# Side-chain variants of a minibinder against a glutaredoxin family protein

The target is a glutaredoxin family protein from Pseudomonadota: MIQLTLYGRAYCHLCDDMKVALEPFRRDFSFVLHEVDVDSDPVLEGRFGERVPVLLAGTPQTPSEAARELCHYFLDAPAVQAWLAAQTVSD

The starting design is a 67-residue minibinder: NMLEEIMENLDALEEALYQMMAKLRELIQKTSSSRKIEKYEEMRRILKKMVDIAEELYSMVKELAEQ

A model of the two together, with the target as the first chain:
Amino acid sequence: MIQLTLYGRAYCHLCDDMKVALEPFRRDFSFVLHEVDVDSDPVLEGRFGERVPVLLAGTPQTPSEAARELCHYFLDAPAVQAWLAAQTVSD
Amino acid sequence: NMLEEIMENLDALEEALYQMMAKLRELIQKTSSSRKIEKYEEMRRILKKMVDIAEELYSMVKELAEQ
Repeated sequence: MIQLTLYGRAYCHLCDDMKVALEPFRRDFSFVLHEVDVDSDPVLEGRFGERVPVLLAGTPQTPSEAARELCHYFLDAPAVQAWLAAQTVSD
Repeated sequence: NMLEEIMENLDALEEALYQMMAKLRELIQKTSSSRKIEKYEEMRRILKKMVDIAEELYSMVKELAEQ
């Protein structure tokens, strides 16, 4: 199962918009989206707080420094499409 | 329509505000003066308030656009 993590915050329309922009991809791909509130942890706020929303490959347990960032602020549909497609072909 | 243009401009404003906050965080990391660090932190708090105000305005505009 493909795993994605979205770092965002409450009361954030950019974060809401990125979630909405991801939904059409569920038509062609099966993935789990982990939503993490950066304000719940000072370390996360320090790394992501001025970049929200941030979409990363993997689970929240993947070290944030090692996780691949797919896009931030606005969804990059070509990047997300290419990455999701690459995950389904290899297995 | 004009309400959608206002919302698009608010999106760009929030991106710019967050980018300015990030630059100030970089300055804090590169600066040894505690006085300058305190000033940069104050500026970041002001910018975050501007983000919060922009979110409030966005919600109002979106509500009107959906009527």

The site on the target combines helical residues (His13, Leu14, Asp17, Asp39, Glu45 and Gly46) with loop residues (Arg9, Tyr11, Cys12, Gly49, Glu50, Val52, Tyr73 and Phe74). The binder faces it with two helices, the first presenting positions 11 to 25 and the second positions 44 to 58. All structures and binding effects described here come from computation, not measurement. Each variant is built on, and compared with, the best design so far, called the incumbent.

(1) In silico, aspartate in place of the binder's Glu15, with valine in place of both Ala22 and Arg44, should lower affinity sharply. In the incumbent, Glu15 rests against the target's Tyr73 and Phe74, while Arg44 forms a salt bridge with the target's Glu50, which Ala22 grazes. The variant has no reliable bound model. Loss of the salt bridge may contribute, but the three swaps cannot be judged separately.

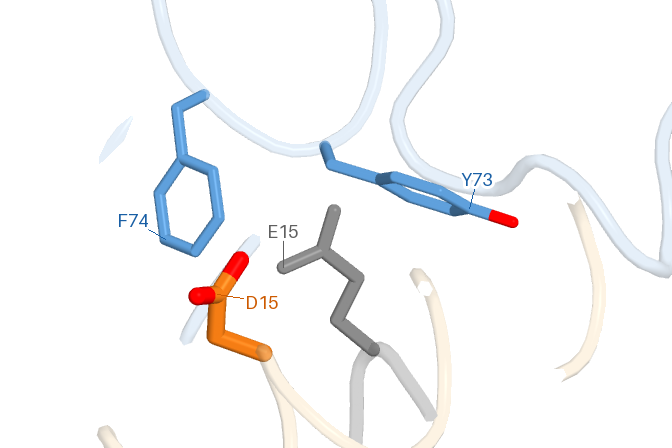
Aspartate in place of binder Glu15, near target Tyr73 and Phe74, with the old side chain gray, the new one orange and target residues blue. The close-ups each come from a single predicted structure, whose polar contacts are dashed; only those that persist from model to model count as bonds in the text.

(2) With histidine in place of Ala22, the binder is predicted to hold the target about as tightly as the incumbent does. Alanine only brushes the target's Glu50, and histidine makes similarly faint contact with Glu50 and neighboring Arg51. The position appears to lie at the rim of the interface, where a ring fits but adds little. Alanine stays.

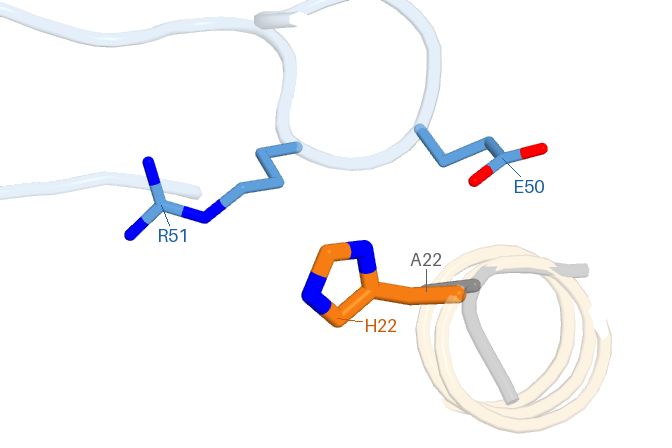
Histidine in place of binder Ala22, with target Glu50 and Arg51.

(3) Relative to the incumbent, phenylalanine in place of Glu55 is expected to make a far poorer binder. The glutamate lies against the target's Cys12 and His13 and hydrogen bonds to both the backbone and the side chain of that histidine. Phenylalanine is bulkier and cannot make these bonds, which may be why the variant cannot be placed on the target with confidence.

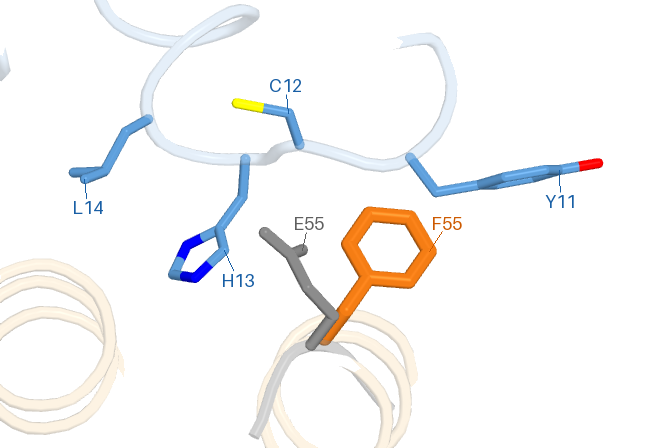
Phenylalanine in place of binder Glu55, with target Tyr11, Cys12, His13 and Leu14.

(4) Introducing threonine in place of the binder's Glu55 is predicted to lower binding, though less severely. No dependable complex emerges, so the new contacts are unknown. Threonine can hydrogen bond, but it is short and uncharged, and probably cannot reproduce the carboxylate's hold on the target's His13.

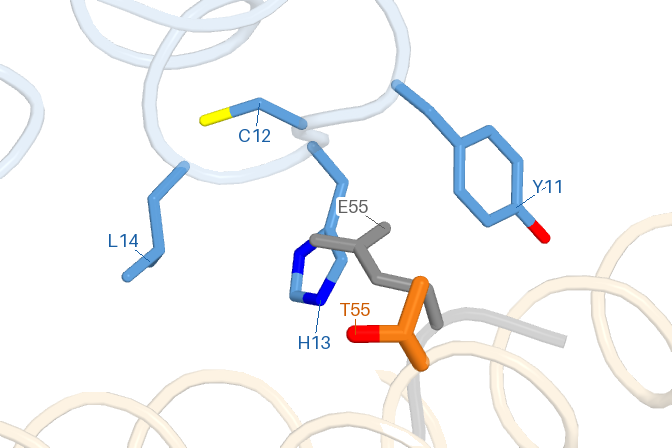
Threonine in place of binder Glu55, with target Tyr11, Cys12, His13 and Leu14.

(5) In silico, phenylalanine in place of the binder's Glu15 should lower affinity greatly. Glu15 lies against the target's Tyr73 and Phe74, where another ring might seem a natural partner, yet the variant's position on the target is uncertain. One possible reading is that the space beside these aromatic residues cannot accommodate so large and rigid a group.

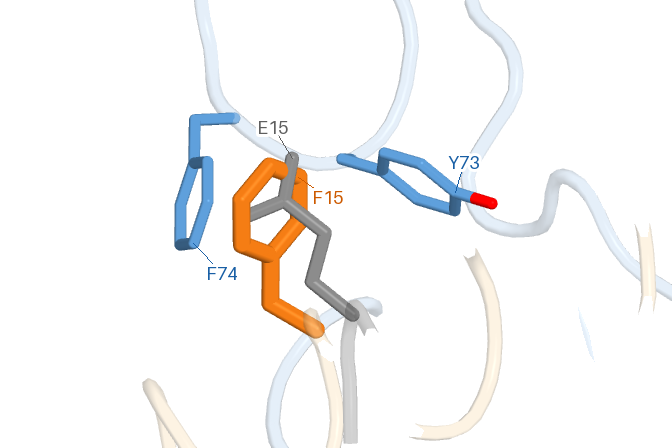
Phenylalanine in place of binder Glu15, with target Tyr73 and Phe74.

(6) With histidine in place of Asp11, the binder is predicted to hold the target much more loosely. Asp11 hydrogen bonds to the target's His13 and touches its Leu14 and Phe74, although it sits near the like charge of its Asp17. Histidine removes that repulsion but yields no trustworthy bound structure. Its ring may crowd this part of the site.

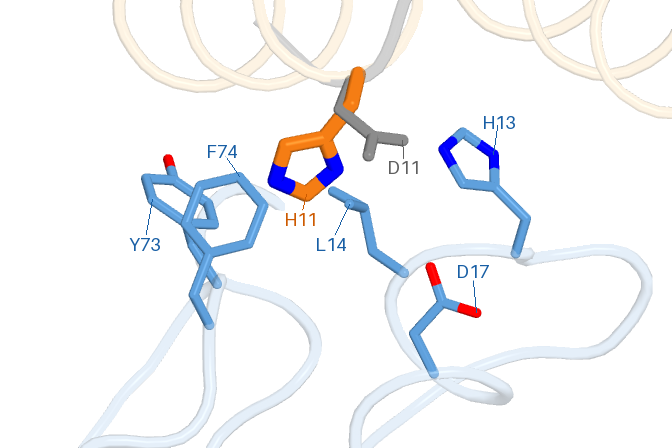
Histidine in place of binder Asp11, laid onto the incumbent's pose, with target His13, Leu14, Asp17, Tyr73 and Phe74.

(7) Relative to the incumbent, lysine in place of Gln19, threonine in place of Ala22 and methionine in place of Arg25 are together expected to make a far poorer binder. In the incumbent, Gln19 leans on the target's Tyr73, and Ala22 makes little contact. Arg25 forms salt bridges with the target's Glu45 and Glu50 and lies over its Gly46. Methionine cannot supply that positive charge, a plausible cost, but with simultaneous swaps and no reliable model the cause remains open.

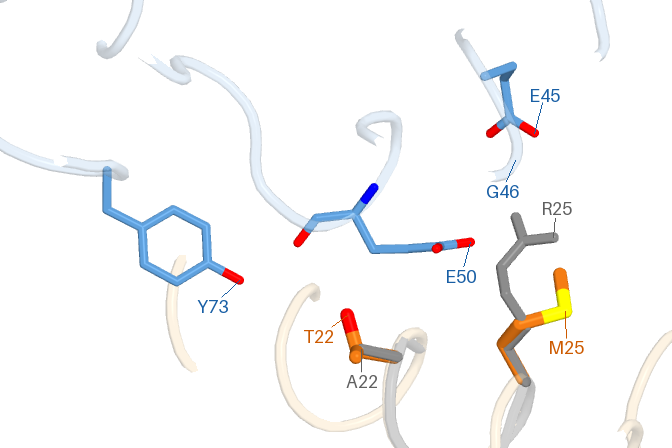
Methionine in place of binder Arg25 and threonine in place of Ala22, laid onto the incumbent's pose, with target Glu45, Gly46, Glu50 and Tyr73.

(8) Introducing threonine in place of the binder's Asp11 is predicted to raise binding. Threonine keeps the hydrogen bond to the target's His13 and the contact with its Phe74. It no longer touches the target's Leu14, which the binder's Tyr18 now reaches. The likely benefit is that the negative charge near the target's Asp17 disappears while the side chain, unlike histidine, stays small. This variant becomes the incumbent.

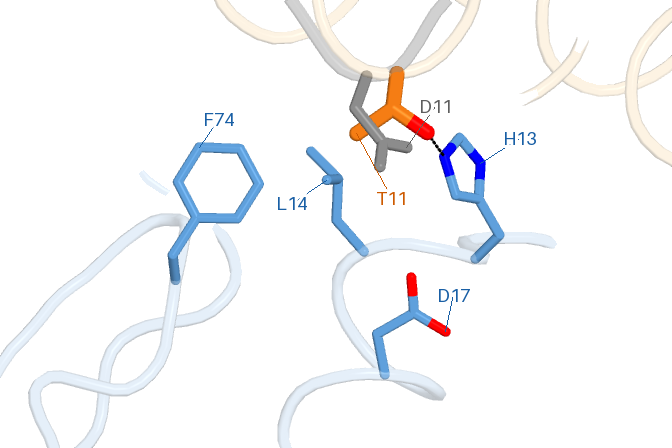
Threonine in place of binder Asp11, with target His13, Leu14, Asp17 and Phe74.

(9) In silico, valine in place of the binder's Glu15 should raise affinity greatly. Valine retains the contacts with the target's Tyr73 and Phe74 and adds one with its Leu14. Elsewhere, packing is lost between binder Glu14 and target His13, and between binder Tyr18 and target Leu14. A compact hydrocarbon probably suits this nonpolar patch because it avoids both the cost of burying a carboxylate and the bulk of phenylalanine. Val15 is carried forward with Thr11.

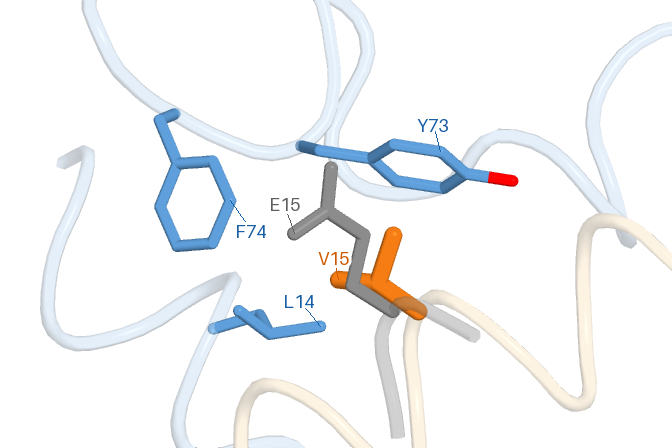
Valine in place of binder Glu15, with target Leu14, Tyr73 and Phe74.

(10) With serine in place of Glu55, the binder is predicted to hold the target far more loosely. In the incumbent, Glu55 lies along the target's Tyr11, Cys12 and His13 and keeps its hydrogen bonds to His13. Serine trades all of this for a hydrogen bond to the backbone of the target's Tyr11. The binder's Glu14 now touches and hydrogen bonds to the histidine, while its Thr11 exchanges a hydrogen bond there for simple packing. This rearrangement apparently does not compensate for the missing glutamate.

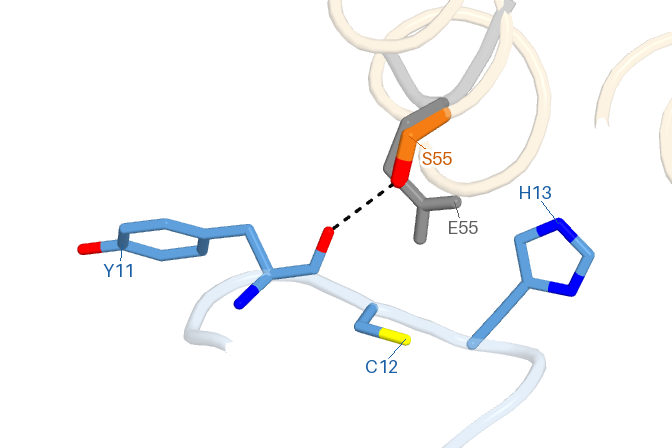
Serine in place of binder Glu55, with target Tyr11, Cys12 and His13.

(11) Relative to the incumbent, glycine in place of Ala22, isoleucine in place of Arg44 and aspartate in place of Glu55 are expected to make a much poorer binder. The complex is too uncertain to show new contacts. Glycine tends to destabilize helices, isoleucine cannot form Arg44's salt bridge with the target's Glu50, and aspartate has less reach toward the target's His13. Any of these could contribute.

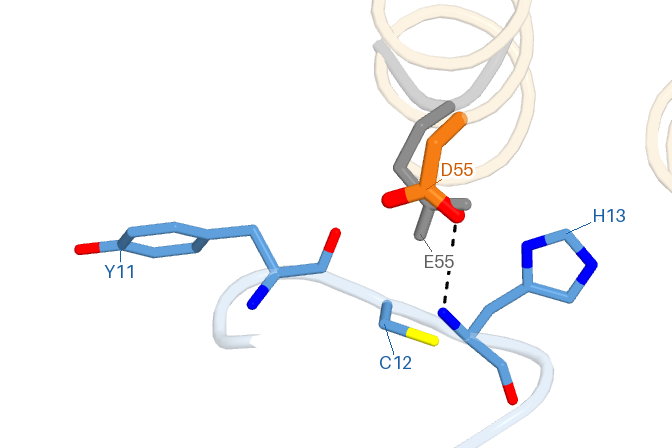
Aspartate in place of binder Glu55, with target Tyr11, Cys12 and His13.

(12) Introducing aspartate in place of the binder's Tyr18 is predicted to lower binding steeply. The tyrosine hydrogen bonds to the target's Arg9 and nestles among its Glu50, Val52 and Tyr73. Aspartate still touches Glu50 and Tyr73 but reaches neither Arg9 nor Val52. It probably leaves the space underfilled, and it also sets a negative charge beside an acidic target residue.

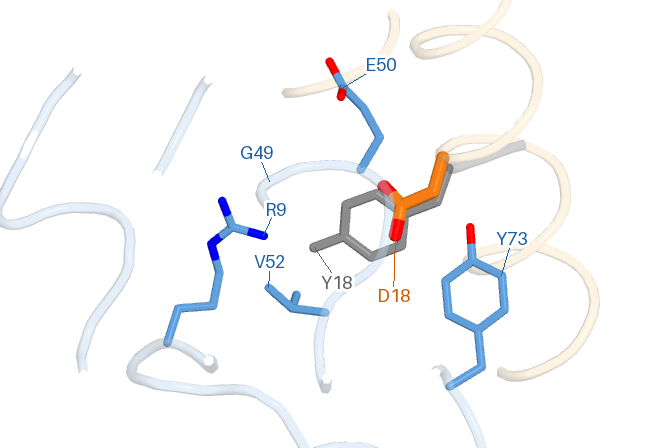
Aspartate in place of binder Tyr18, with target Arg9, Gly49, Glu50, Val52 and Tyr73.

(13) In silico, arginine in place of the binder's Tyr18 should lower affinity sharply. Arginine is long and could in principle pair with the target's Glu50, but no credible bound arrangement results. It would also bring a positive charge toward the target's Arg9. Since both charged replacements fare badly, the position seems to depend on tyrosine's neutral ring, its hydroxyl or both.

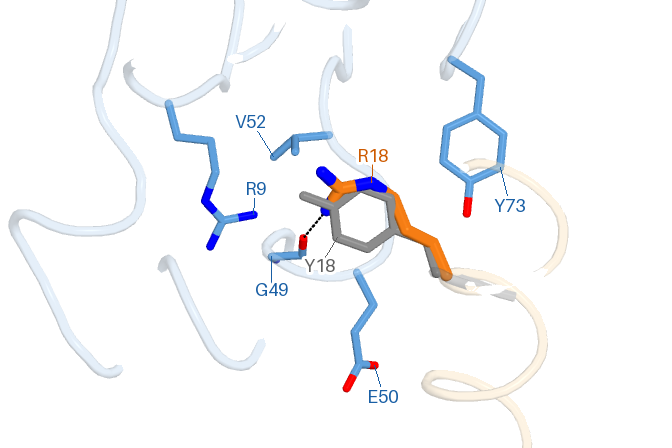
Arginine in place of binder Tyr18, with target Arg9, Gly49, Glu50, Val52 and Tyr73.

(14) With tryptophan in place of Tyr58, the binder is predicted to hold the target about as well as the incumbent does. Either ring rests on the target's His13, and in the variant the binder's Lys48 also touches the target's Arg9. Tyrosine seems to offer enough aromatic surface already, and it is retained.

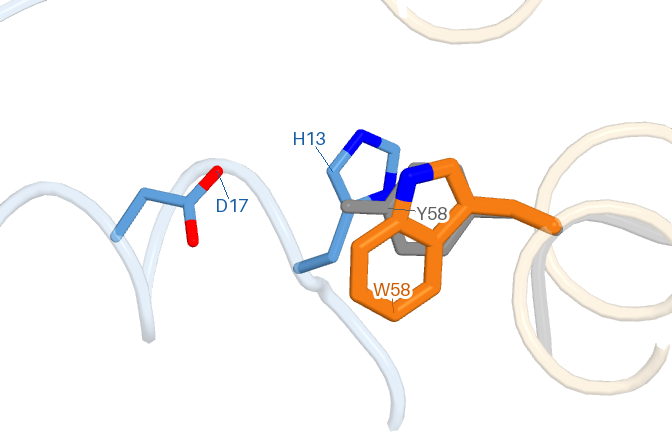
Tryptophan in place of binder Tyr58, with target His13 and Asp17.

(15) Relative to the incumbent, aspartate in place of Glu55, this time alone, is expected to make a poorer binder. Aspartate still touches the target's Cys12 and His13 and bonds to the His13 backbone. It loses the hydrogen bond to the histidine's side chain and the contact with the target's Tyr11. The binder's Glu14 picks up packing and a hydrogen bond with that histidine, evidently without making up the difference. Because the charge is unchanged, the result suggests that glutamate's length matters.

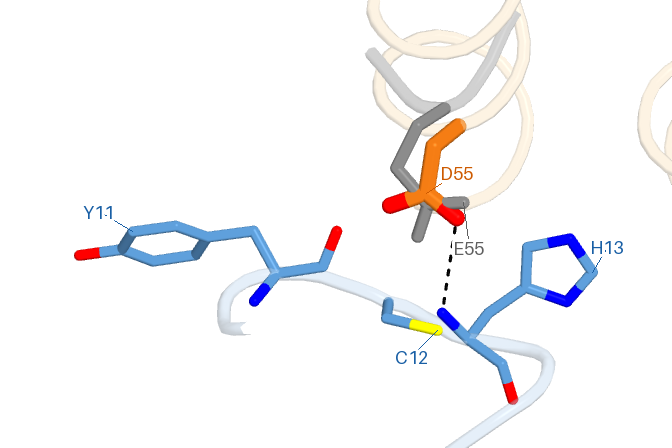
Aspartate in place of binder Glu55, with target Tyr11, Cys12 and His13.

(16) Introducing threonine in place of the binder's Glu14, serine in place of Ala16 and arginine in place of Lys48 is predicted to raise binding. Position 14 only skims the target's His13 and Leu14 before and after, and position 16 makes no persistent contact. Arg48, like lysine, sits near the positive charge of the target's Arg9, but it also packs against that residue and forms a salt bridge with the target's Asp39. The binder's Arg25 regains the salt bridge with target Glu45 seen in the starting design. The Asp39 pairing is a plausible source of the gain, although no variant tests any of these swaps alone. All three are kept.

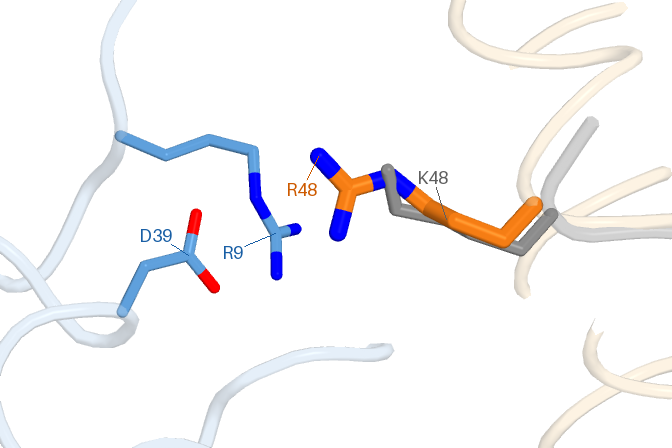
Arginine in place of binder Lys48, with target Arg9 and Asp39.

The best design overall is variant 16, which carries Thr11, Thr14, Val15, Ser16 and Arg48. Its interface is modelled with confidence, and it is predicted to bind far more tightly than the starting design.

Its sequence is: NMLEEIMENLTALTVSLYQMMAKLRELIQKTSSSRKIEKYEEMRRILRKMVDIAEELYSMVKELAEQ

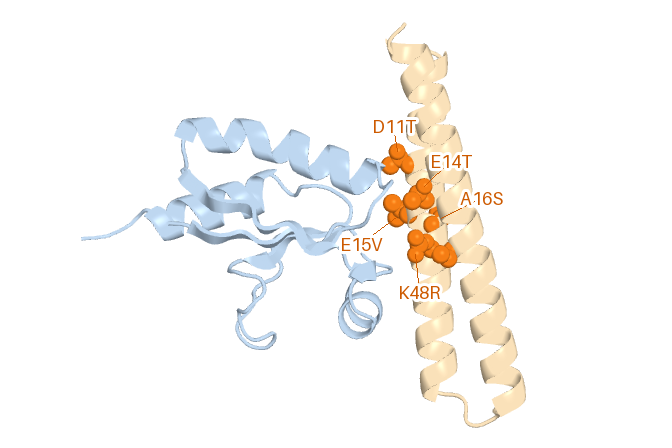
The whole final complex, with the target pale blue, the binder pale orange and the side chains that differ from the start as orange spheres.

Against this target, the predictions favor a binder anchored by tyrosine at position 18, reaching the target's Arg9, Val52 and Tyr73, and by glutamate at 55, long enough to engage both the backbone and the side chain of the target's His13. They favor a compact nonpolar residue such as valine at 15, against the target's Tyr73 and Phe74, and a small, neutral hydrogen-bonding residue such as threonine at 11. Arginines at 25, 44 and 48 complement the target's Glu45, Glu50 and Asp39, although their support comes only from combined swaps. Binder position 58 accepts tyrosine or tryptophan, and 22 accepts alanine or histidine. The predictions disfavor bulky rings or acidic groups at 11 and 15, charged residues at 18, and shorter or aromatic replacements for the glutamate at 55.